Antibody replacements against 6-carboxy-5,6,7,8-tetrahydropterin synthase

The target, bacterial 6-carboxy-5,6,7,8-tetrahydropterin synthase: MFELSKQFRFEAAHTLHRVIDAEPSRRIHGHSYRAEVVIRGRPDPVTGMVLDLGLFERALAGARDGLDHRLLDEVPDLGPATMENLAAWIWRRLAGQLPGLARVTVHRDSTGDICTCFGPDAGSGVAA

The starting Fv, with heavy chain (HC) and light chain (LC) each numbered sequentially: VH: QVQLVQSGAEVKKPGASVKVSCKASGYSDDYYRVNWVRQAPGQGLEWMGEISPSGISMYYDEKFQGRVTMTRDTSISTAYMELSRLRSDDTAVYYCARSVFRELYLLAYWGQGTTVTVSS VL: DIQMTQSPSFLSASVGDRVTITCRASQSIRYALAWYQQKPEKAPKRLIYKADILDSGVPSRFSGSGSGTEFTLTISSLQPEDFATYYCQQRYSYAYTFGQGTKLEIK

Co-folded model of the target and the binder:
């Protein structure tokens, strides 16, 4: 049994919740994020691979493309721009593509905050 | 300052296809999301779909599914929207619009519009 | 799809008036709403995004408010250049639907 991991980075912005008198446009704050995606499985007897690394790379590029250089409030189905919701969103985006998806970890480099999603839970991050 | 310049007006017959281009002029990086919006004469704005910065993801409004294709060529900073099997009710002005995040602002740019007329 | 309904469809006002345009969503879109101004024969111009954030270069007489399902665009003192058609757009989920528009005319 083996784990394969890959990482990708993205830059995204969200609104800061502070100072009642501050202009909303001046409260937009960008962050650098790093996502680590781990799959777990047994190597295919013919290929010797848990997953083709090219397929893995393409899946992550798709997830990155949905987040990078974007206002997180406009990411479909994300909900509030929390670390938990980012990790869960990436999980949902990848789960149908990556057999053996074990966890998704998101890092916010500016704050050092880290959040790991270990699998699907009830309730998306989207508020009705 | 970025300016979006669209291809010129087109007159088409029903059943034909049209491909509208949208080129960014001025200094601009290639990493931006492009939306397409149309407006029939005397009508409101209608969102058609978008293409992601790398071109990996395209999202089309269901009313255009199967007839619209959005592509981009980053080497010439150009996005395309192709609409096939044209009908008279596809007569509209077609706009491209771009959003990019820069210096604490979500910047929005619109092309000048491309008039497509479908007549028998 | 999320339906966006604007009211009123037409509004007649004088220079200097305070004007309010309302946009209602068929379900919560939280803050993911943009406002656009369009003049005849011109491309739309975005005024506001995320319900209340003014775009760069937009005069401060424009303001937005609201969240969830109800949103308002306010022009505090109309100027001659403000007579146009105004659209809201939700950007919460695909498809990013527009309201039907509000035409603001000179009285």
């Amino acid at each position: 049994m083996f784990e394969l991991s890959k990482q990708f980075r993205f830059e995204a912005a969200h609104t800061l919740h502070r100072v009642i008198d501050a202009e909303p446009s001046r409260r937009i704050h960008g962050h650098s994020y790093r996502a680590e995606v781990v799959i777990r499985g047994r190597p295919d007897p013919v290929t010797g691979m848990v997953l083709d690394l090219g397929l893995f790379e393409r899946a992550l590029a798709g997830a990155r493309d949905g987040l990078d250089h974007r206002l997180l409030d406009e990411v479909p189905d994300l909900g509030p721009a929390t670390m938990e919701n980012l990790a869960a969103w990436i999980w949902r985006r990848l789960a149908g593509q990556l057999p053996g998806l074990a966890r998704v970890t998101v890092h916010r480099d500016s704050t050092g905050d880290i959040c790991t999603c270990f699998g699907p839970d009830a309730g998306s991050g989207v508020a009705a | 300052q970025v300016q979006l310049v669209q291809s010129g007006a087109e007159v088409k017959k029903p059943g034909a296809s049209v491909k509208v281009s949208c080129k960014a002029s001025g200094y601009s990086d290639d990493y931006y999301r492009v939306n397409w919006v149309r407006q029939a004469p005397g009508q409101g704005l209608e969102w058609m779909g978008e293409i992601s910065p790398s071109g990996i993801s395209m999202y089309y409004d269901e009313k255009f599914q199967g007839r619209v294709t959005m592509t981009r060529d980053t080497s010439i900073s150009t996005a395309y929207m192709e609409l096939s099997r044209l009908r008279s009710d596809d007569t509209a002005v077609y706009y491209c619009a771009r959003s990019v995040f820069r210096e604490l602002y979500l910047l929005a740019y619109w092309g000048q519009g491309t008039t497509v007329t479908v007549s028998s | 799809d999320i339906q966006m309904t604007q009211s009123p469809s037409f509004l007649s006002a004088s220079v200097g008036d305070r004007v309010t345009i309302t946009c209602r969503a068929s379900q919560s879109i939280r803050y993911a709403l943009a406002w656009y101004q369009q003049k005849p024969e011109k491309a739309p111009k975005r005024l506001i995004y995320k319900a209340d954030i003014l775009d760069s270069g937009v005069p401060s007489r424009f303001s937005g408010s609201g969240s969830g399902t109800e949103f308002t665009l306010t022009i505090s003192s109309l100027q001659p250049e403000d007579f146009a058609t105004y659209y809201c757009q939700q950007r919460y989920s695909y498809a990013y639907t527009f309201g039907q528009g509000t035409k603001l005319e000179i009285k």

Every structure and every change in binding described here is predicted, and none has been measured.

1. What happens with aspartate in place of HC Tyr31 and phenylalanine in place of HC Arg33? Prediction: binding is about the same, and the starting sequence remains the working design. HC Tyr31 hydrogen-bonds to target Asp68 and lies against it and His69, whereas aspartate only grazes His69. Phenylalanine loses a hydrogen bond to the backbone of target Asp65 but removes a positive charge beside target Arg70. A loss and a gain may be cancelling.

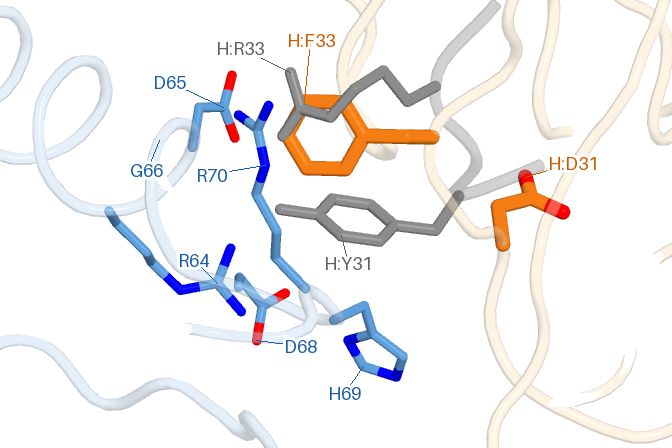
HC Tyr31 to aspartate and HC Arg33 to phenylalanine, with old side chains gray, new ones orange, and target residues, including Asp68, His69 and Arg70, blue. Each close-up shows one of several predicted models, with close polar atoms joined by dashes; the text goes by what most predictions agree on, which may be fewer bonds.

2. What does phenylalanine in place of HC Arg33 do alone? Prediction: the mutant binds more tightly and becomes the working design. The ring rests against target Asp65, Gly66 and Arg70. Ending the repulsion between two arginines while adding packing probably outweighs the lost hydrogen bond. The comparison also suggests that HC Asp31 offsets this benefit in mutant 1.

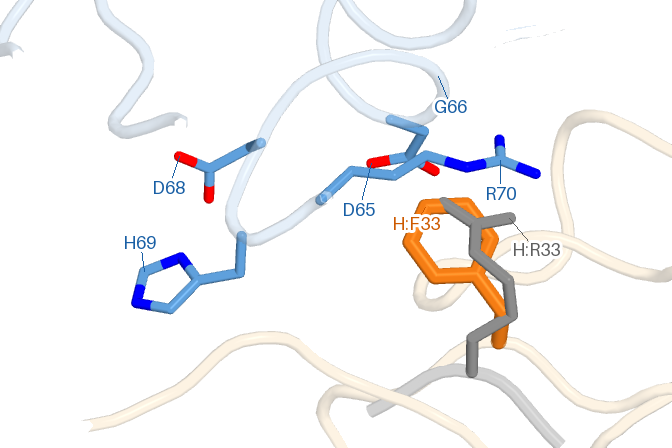
HC Arg33 to phenylalanine, beside target Asp65, Gly66 and Arg70.

3. How does arginine in place of LC Tyr92 fare? Prediction: it binds much more weakly than the working design. Arginine keeps the backbone hydrogen bond with target Asp77 and adds a salt bridge to it, but loses the tyrosine's packing against target Gly79. LC Arg30 also leaves that glycine. A flat ring against exposed backbone may be worth more here than another charge pair.

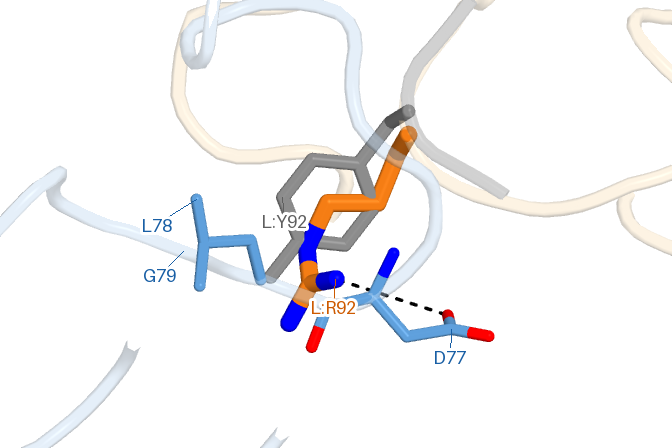
LC Tyr92 to arginine, with target Asp77, Leu78 and Gly79.

4. What about methionine in place of HC Phe33, with glycine in place of LC Ser93? Prediction: binding is much weaker. The pair removes the ring that meets target Asp65, Gly66 and Arg70, and the hydroxyl that bonds to target Asp77. The mutant cannot be placed reliably on the target, so its new contacts are unknown, and neither replacement can be blamed alone.

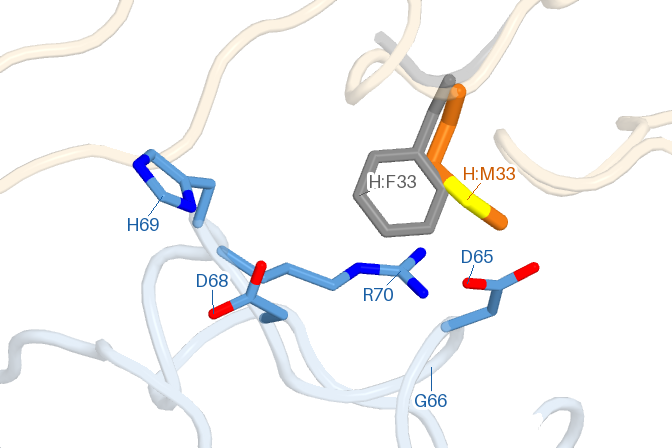
HC Phe33 to methionine, overlaid on the working design's pose near target Asp65, Gly66 and Arg70.

5. Does glutamate in place of LC Asp52 change anything? Prediction: binding is essentially unchanged, and the working design keeps aspartate. The original side chain forms a salt bridge with target Arg27, while the longer one merely brushes target Ser25 and Arg26. That bridge appears to contribute little, as is common for charge pairs exposed to water.

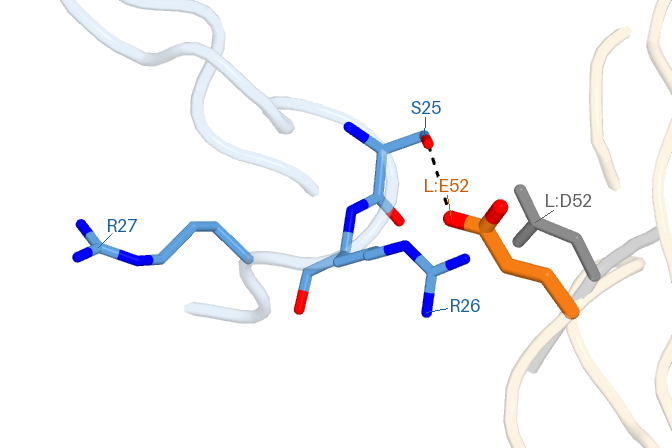
LC Asp52 to glutamate, near target Ser25, Arg26 and Arg27.

6. What follows from glutamate in place of LC Arg91? Prediction: the mutant binds far more weakly. Although close to target Arg70, the original arginine packs against target Glu74 and forms a salt bridge with it. No dependable bound structure emerges for the mutant, but reversing the charge plausibly turns that attraction into repulsion.

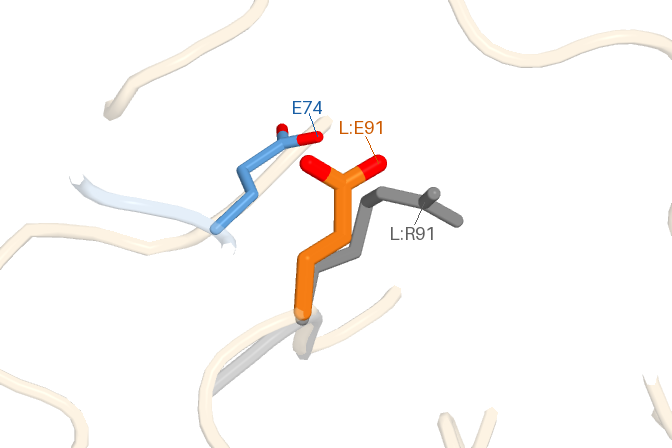
LC Arg91 to glutamate, overlaid on the working design's pose beside target Glu74.

7. How do aspartate in place of HC Glu50 and isoleucine in place of HC Val100 perform together? Prediction: much weaker binding. Aspartate retains the salt bridge to target Arg70, but isoleucine loses valine's contact with target His69. HC Tyr31 also lets go of target Arg64 and Asp68. These small changes in size may disturb the surrounding fit, though their separate effects are unknown.

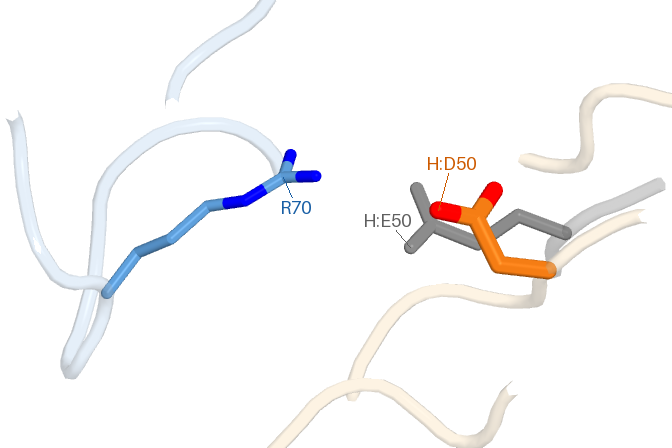
HC Glu50 to aspartate, with target Arg70.

8. What is the effect of leucine in place of LC Tyr94? Prediction: this mutant binds more weakly. Both side chains lie against target Pro76, so the local contact does not explain the result. Farther away, several HC contacts with target Asp65, Asp68 and His69 come or go, suggesting a shift in how the antibody sits.

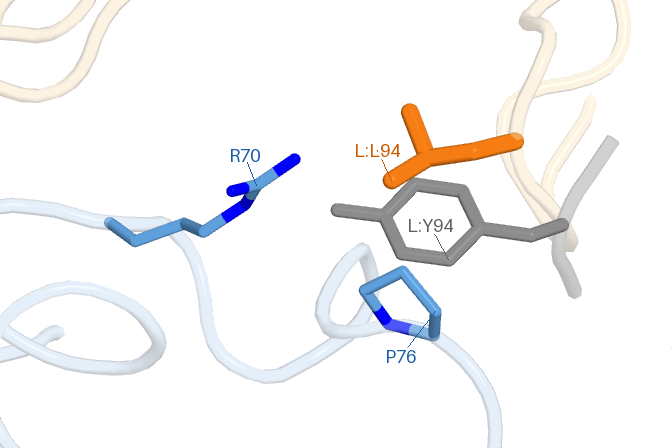
LC Tyr94 to leucine, near target Arg70 and Pro76.

9. What comes of histidine in place of HC Val100 and glutamine in place of LC Asp52? Prediction: binding weakens greatly. Histidine hardly reaches target His69, where valine packs, and neutral glutamine gives up the bridge to target Arg27. HC Tyr31 again loses its hydrogen bonds. Since mutant 5 tolerates losing that bridge, a poor fit at HC position 100 is plausible, though untested alone.

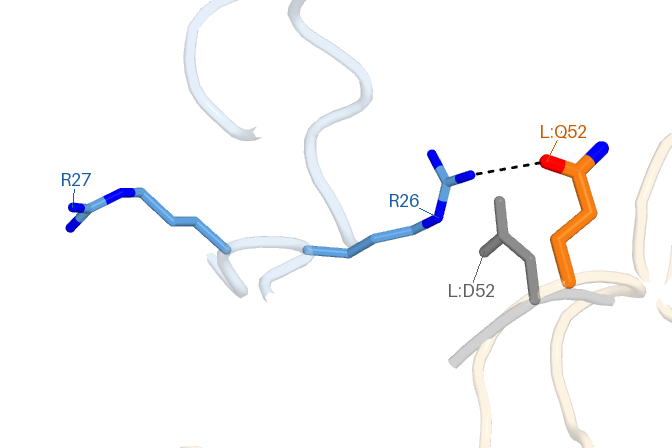
LC Asp52 to glutamine, beside target Arg26 and Arg27.

10. How does glycine in place of HC Tyr31 affect binding? Prediction: the mutant binds more weakly. Without the side chain, hydrogen bonds to target Arg64 and Asp68 disappear, as does nearly all contact with target His69. HC Val100 and HC Phe101 also lose their hold on that histidine, so the tyrosine may help seat the neighbouring loop.

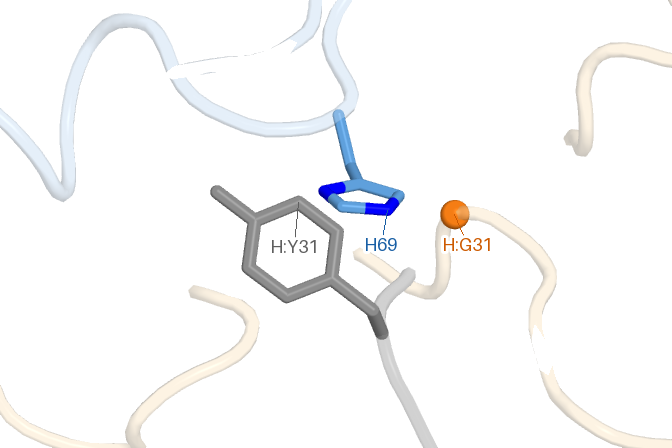
HC Tyr31 to glycine near target His69, with the earlier binder overlaid on the mutant's pose.

11. What about valine in place of LC Lys50, with glutamate in place of LC Asp52? Prediction: the pair binds more tightly, and both replacements join HC Phe33 in the working design. Valine gives up lysine's hydrogen bond to target Thr15, keeps the packing against Thr15 and Asp73, and adds target Leu71. Glutamate here preserves the bridge to target Arg27. Because glutamate alone changes little in mutant 5, valine's nonpolar fit is the likelier cause, although the two may cooperate.

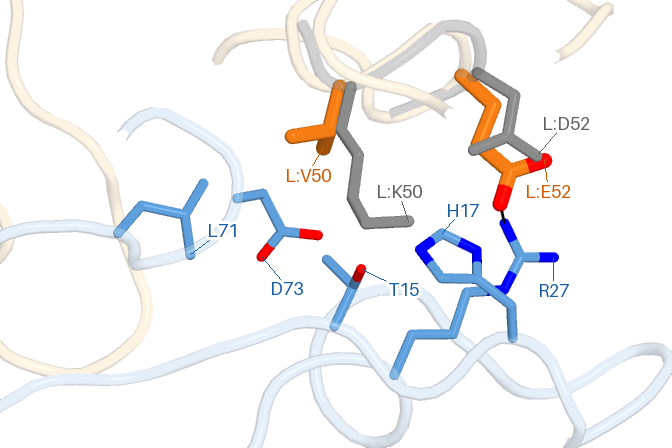
LC Lys50 to valine and LC Asp52 to glutamate, with target Thr15, Arg27, Leu71 and Asp73.

12. What happens with threonine in place of HC Phe101 and leucine in place of LC Val50? Prediction: binding is far weaker than in the new working design. Phenylalanine touches target Ala13, Ile28, Arg70 and Leu71, and its backbone bonds to that of target His69. Threonine keeps only the Arg70 contact. Leucine leaves target Thr15 and gains a backbone hydrogen bond to target Arg26. Lost packing probably matters, but the cost cannot be divided between the replacements.

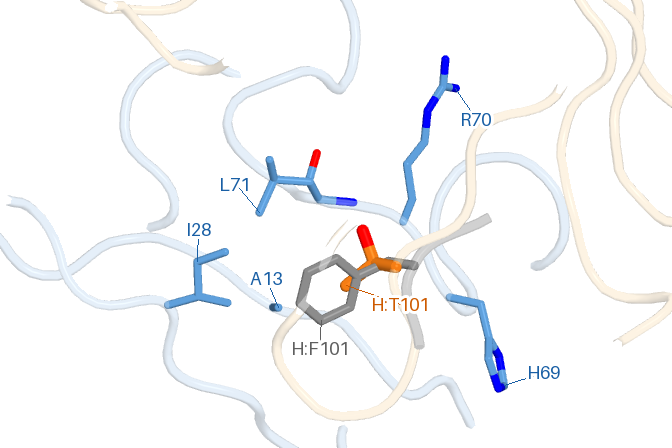
HC Phe101 to threonine, among target Ala13, Ile28, His69, Arg70 and Leu71.

13. How do glutamate in place of HC Ser52 and phenylalanine in place of HC Ser54 fare? Prediction: there is no appreciable change, and the serines stay. Both serines hydrogen-bond to target Asp65. Their replacements only pack against it, while glutamate gains salt bridges to target Arg70 and Arg93. The new interactions seem roughly to repay the lost ones.

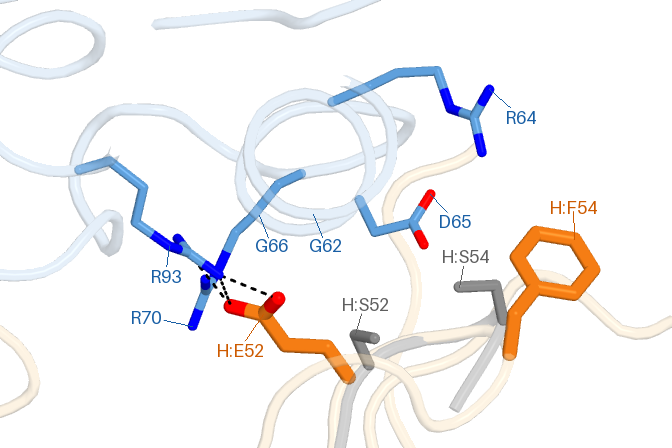
HC Ser52 to glutamate and HC Ser54 to phenylalanine, near target Asp65, Arg70 and Arg93.

14. What does glycine in place of LC Ser93 do alone? Prediction: it binds more weakly. Serine's hydrogen bond to target Asp77 gives way to a faint contact with target Pro76. LC Tyr94 picks up a bond to target Asp77, but LC Tyr92 leaves target Gly79. The missing hydroxyl and a more flexible loop may both contribute.

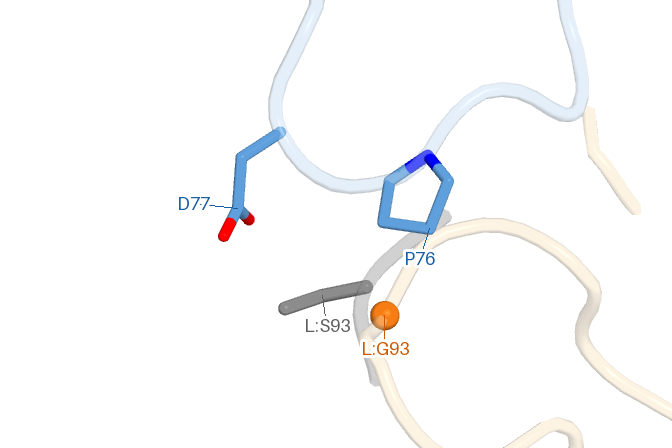
LC Ser93 to glycine, beside target Pro76 and Asp77.

15. What if tryptophan in place of HC Tyr31 accompanies glycine in place of LC Ser93? Prediction: binding is again weaker than in the working design. Tryptophan keeps the contact with target His69 but loses tyrosine's bond and packing with target Asp68. Glycine again lacks the bond to target Asp77. Glycine alone could account for the outcome, and the larger ring does not rescue it.

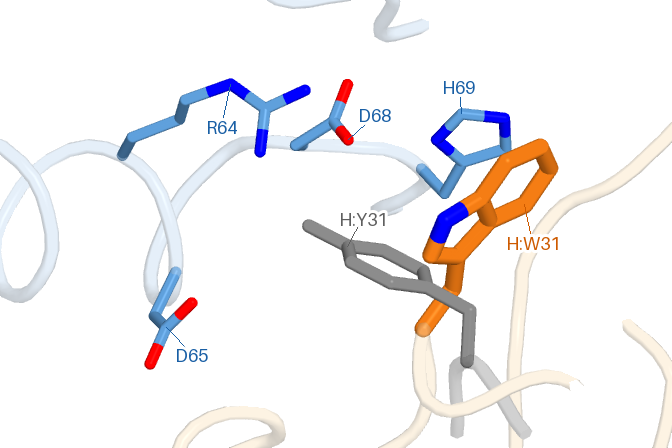
HC Tyr31 to tryptophan, with target Arg64, Asp65, Asp68 and His69.

16. What results from asparagine in place of HC Gly55 and glutamine in place of HC Phe101? Prediction: binding stays about level, and neither is kept. Asparagine, like glycine, only skims target Asp65. Glutamine preserves contacts with target Ala13, Arg70 and Leu71 and the backbone bond to His69, while HC Leu104 takes over target Ile28. Set beside threonine in mutant 12, this suggests that reach matters more than aromaticity.

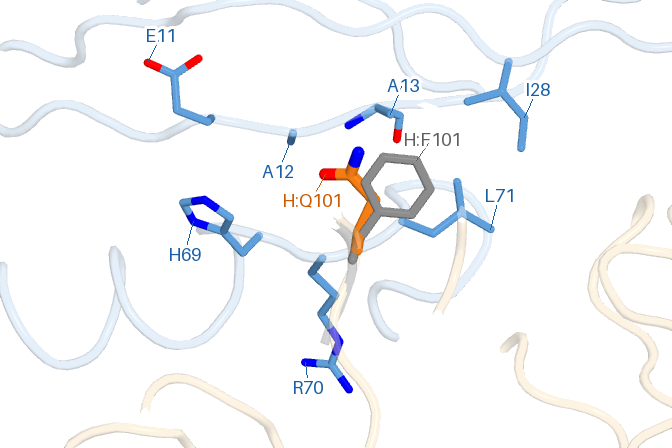
HC Phe101 to glutamine, among target Ala13, Ile28, His69, Arg70 and Leu71.

17. How does glutamine in place of HC Leu104 perform? Prediction: the mutant binds about as tightly, and leucine stays. Either side chain makes only glancing contact with target Ile28, which probably explains the tolerance for a polar residue.

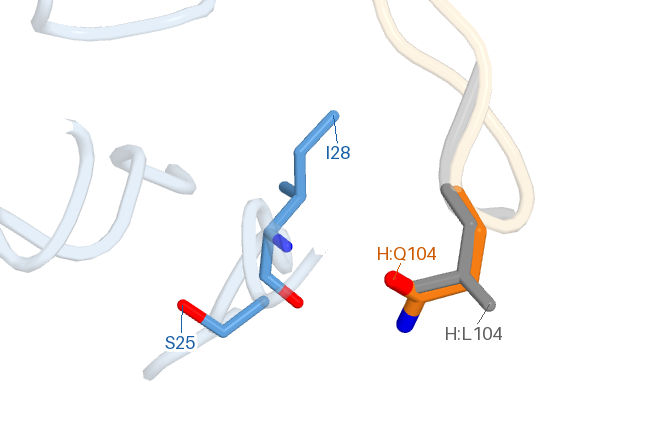
HC Leu104 to glutamine, near target Ser25 and Ile28.

The best design overall is mutant 11, which carries HC Phe33, LC Val50 and LC Glu52 and is predicted to bind much more tightly than the starting antibody. Its sequence: VH: QVQLVQSGAEVKKPGASVKVSCKASGYSDDYYFVNWVRQAPGQGLEWMGEISPSGISMYYDEKFQGRVTMTRDTSISTAYMELSRLRSDDTAVYYCARSVFRELYLLAYWGQGTTVTVSS VL: DIQMTQSPSFLSASVGDRVTITCRASQSIRYALAWYQQKPEKAPKRLIYVAEILDSGVPSRFSGSGSGTEFTLTISSLQPEDFATYYCQQRYSYAYTFGQGTKLEIK

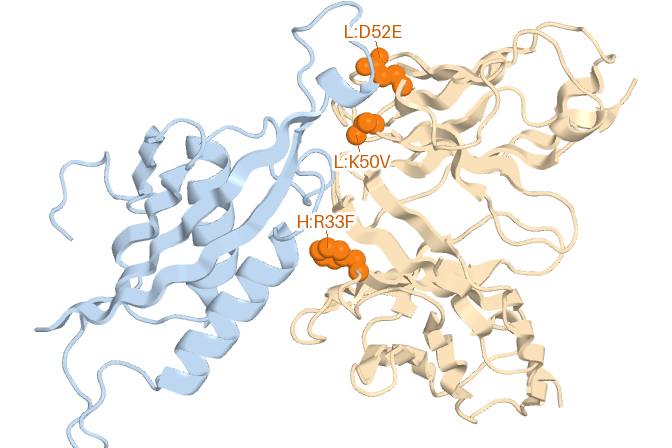
The whole final complex, with the target pale blue, the binder pale orange, and side chains that differ from the start as orange spheres.

The predictions favor a binder that closely follows the target from Asp65 to Pro80. Around target Arg70, they favor an uncharged ring at HC position 33, alongside the salt bridge from HC Glu50. Tyrosine at HC position 31 serves both target Asp68 and His69. HC position 101 appears to need enough reach for target Ala13 and Leu71, while compact valine seems to suit HC position 100 and LC position 50, although evidence at these three sites comes from paired replacements. Along target Glu74 to Gly79, the favored residues are LC Arg91 for its positive charge, LC Ser93 for its hydroxyl, and LC Tyr92 and Tyr94 for their rings.

There is more predicted freedom at HC position 104, and either acidic residue serves at LC position 52. The predictions argue against an acid facing target Glu74, glycine at HC position 31 or LC position 93, and trading the ring at LC position 92 for an extra salt bridge.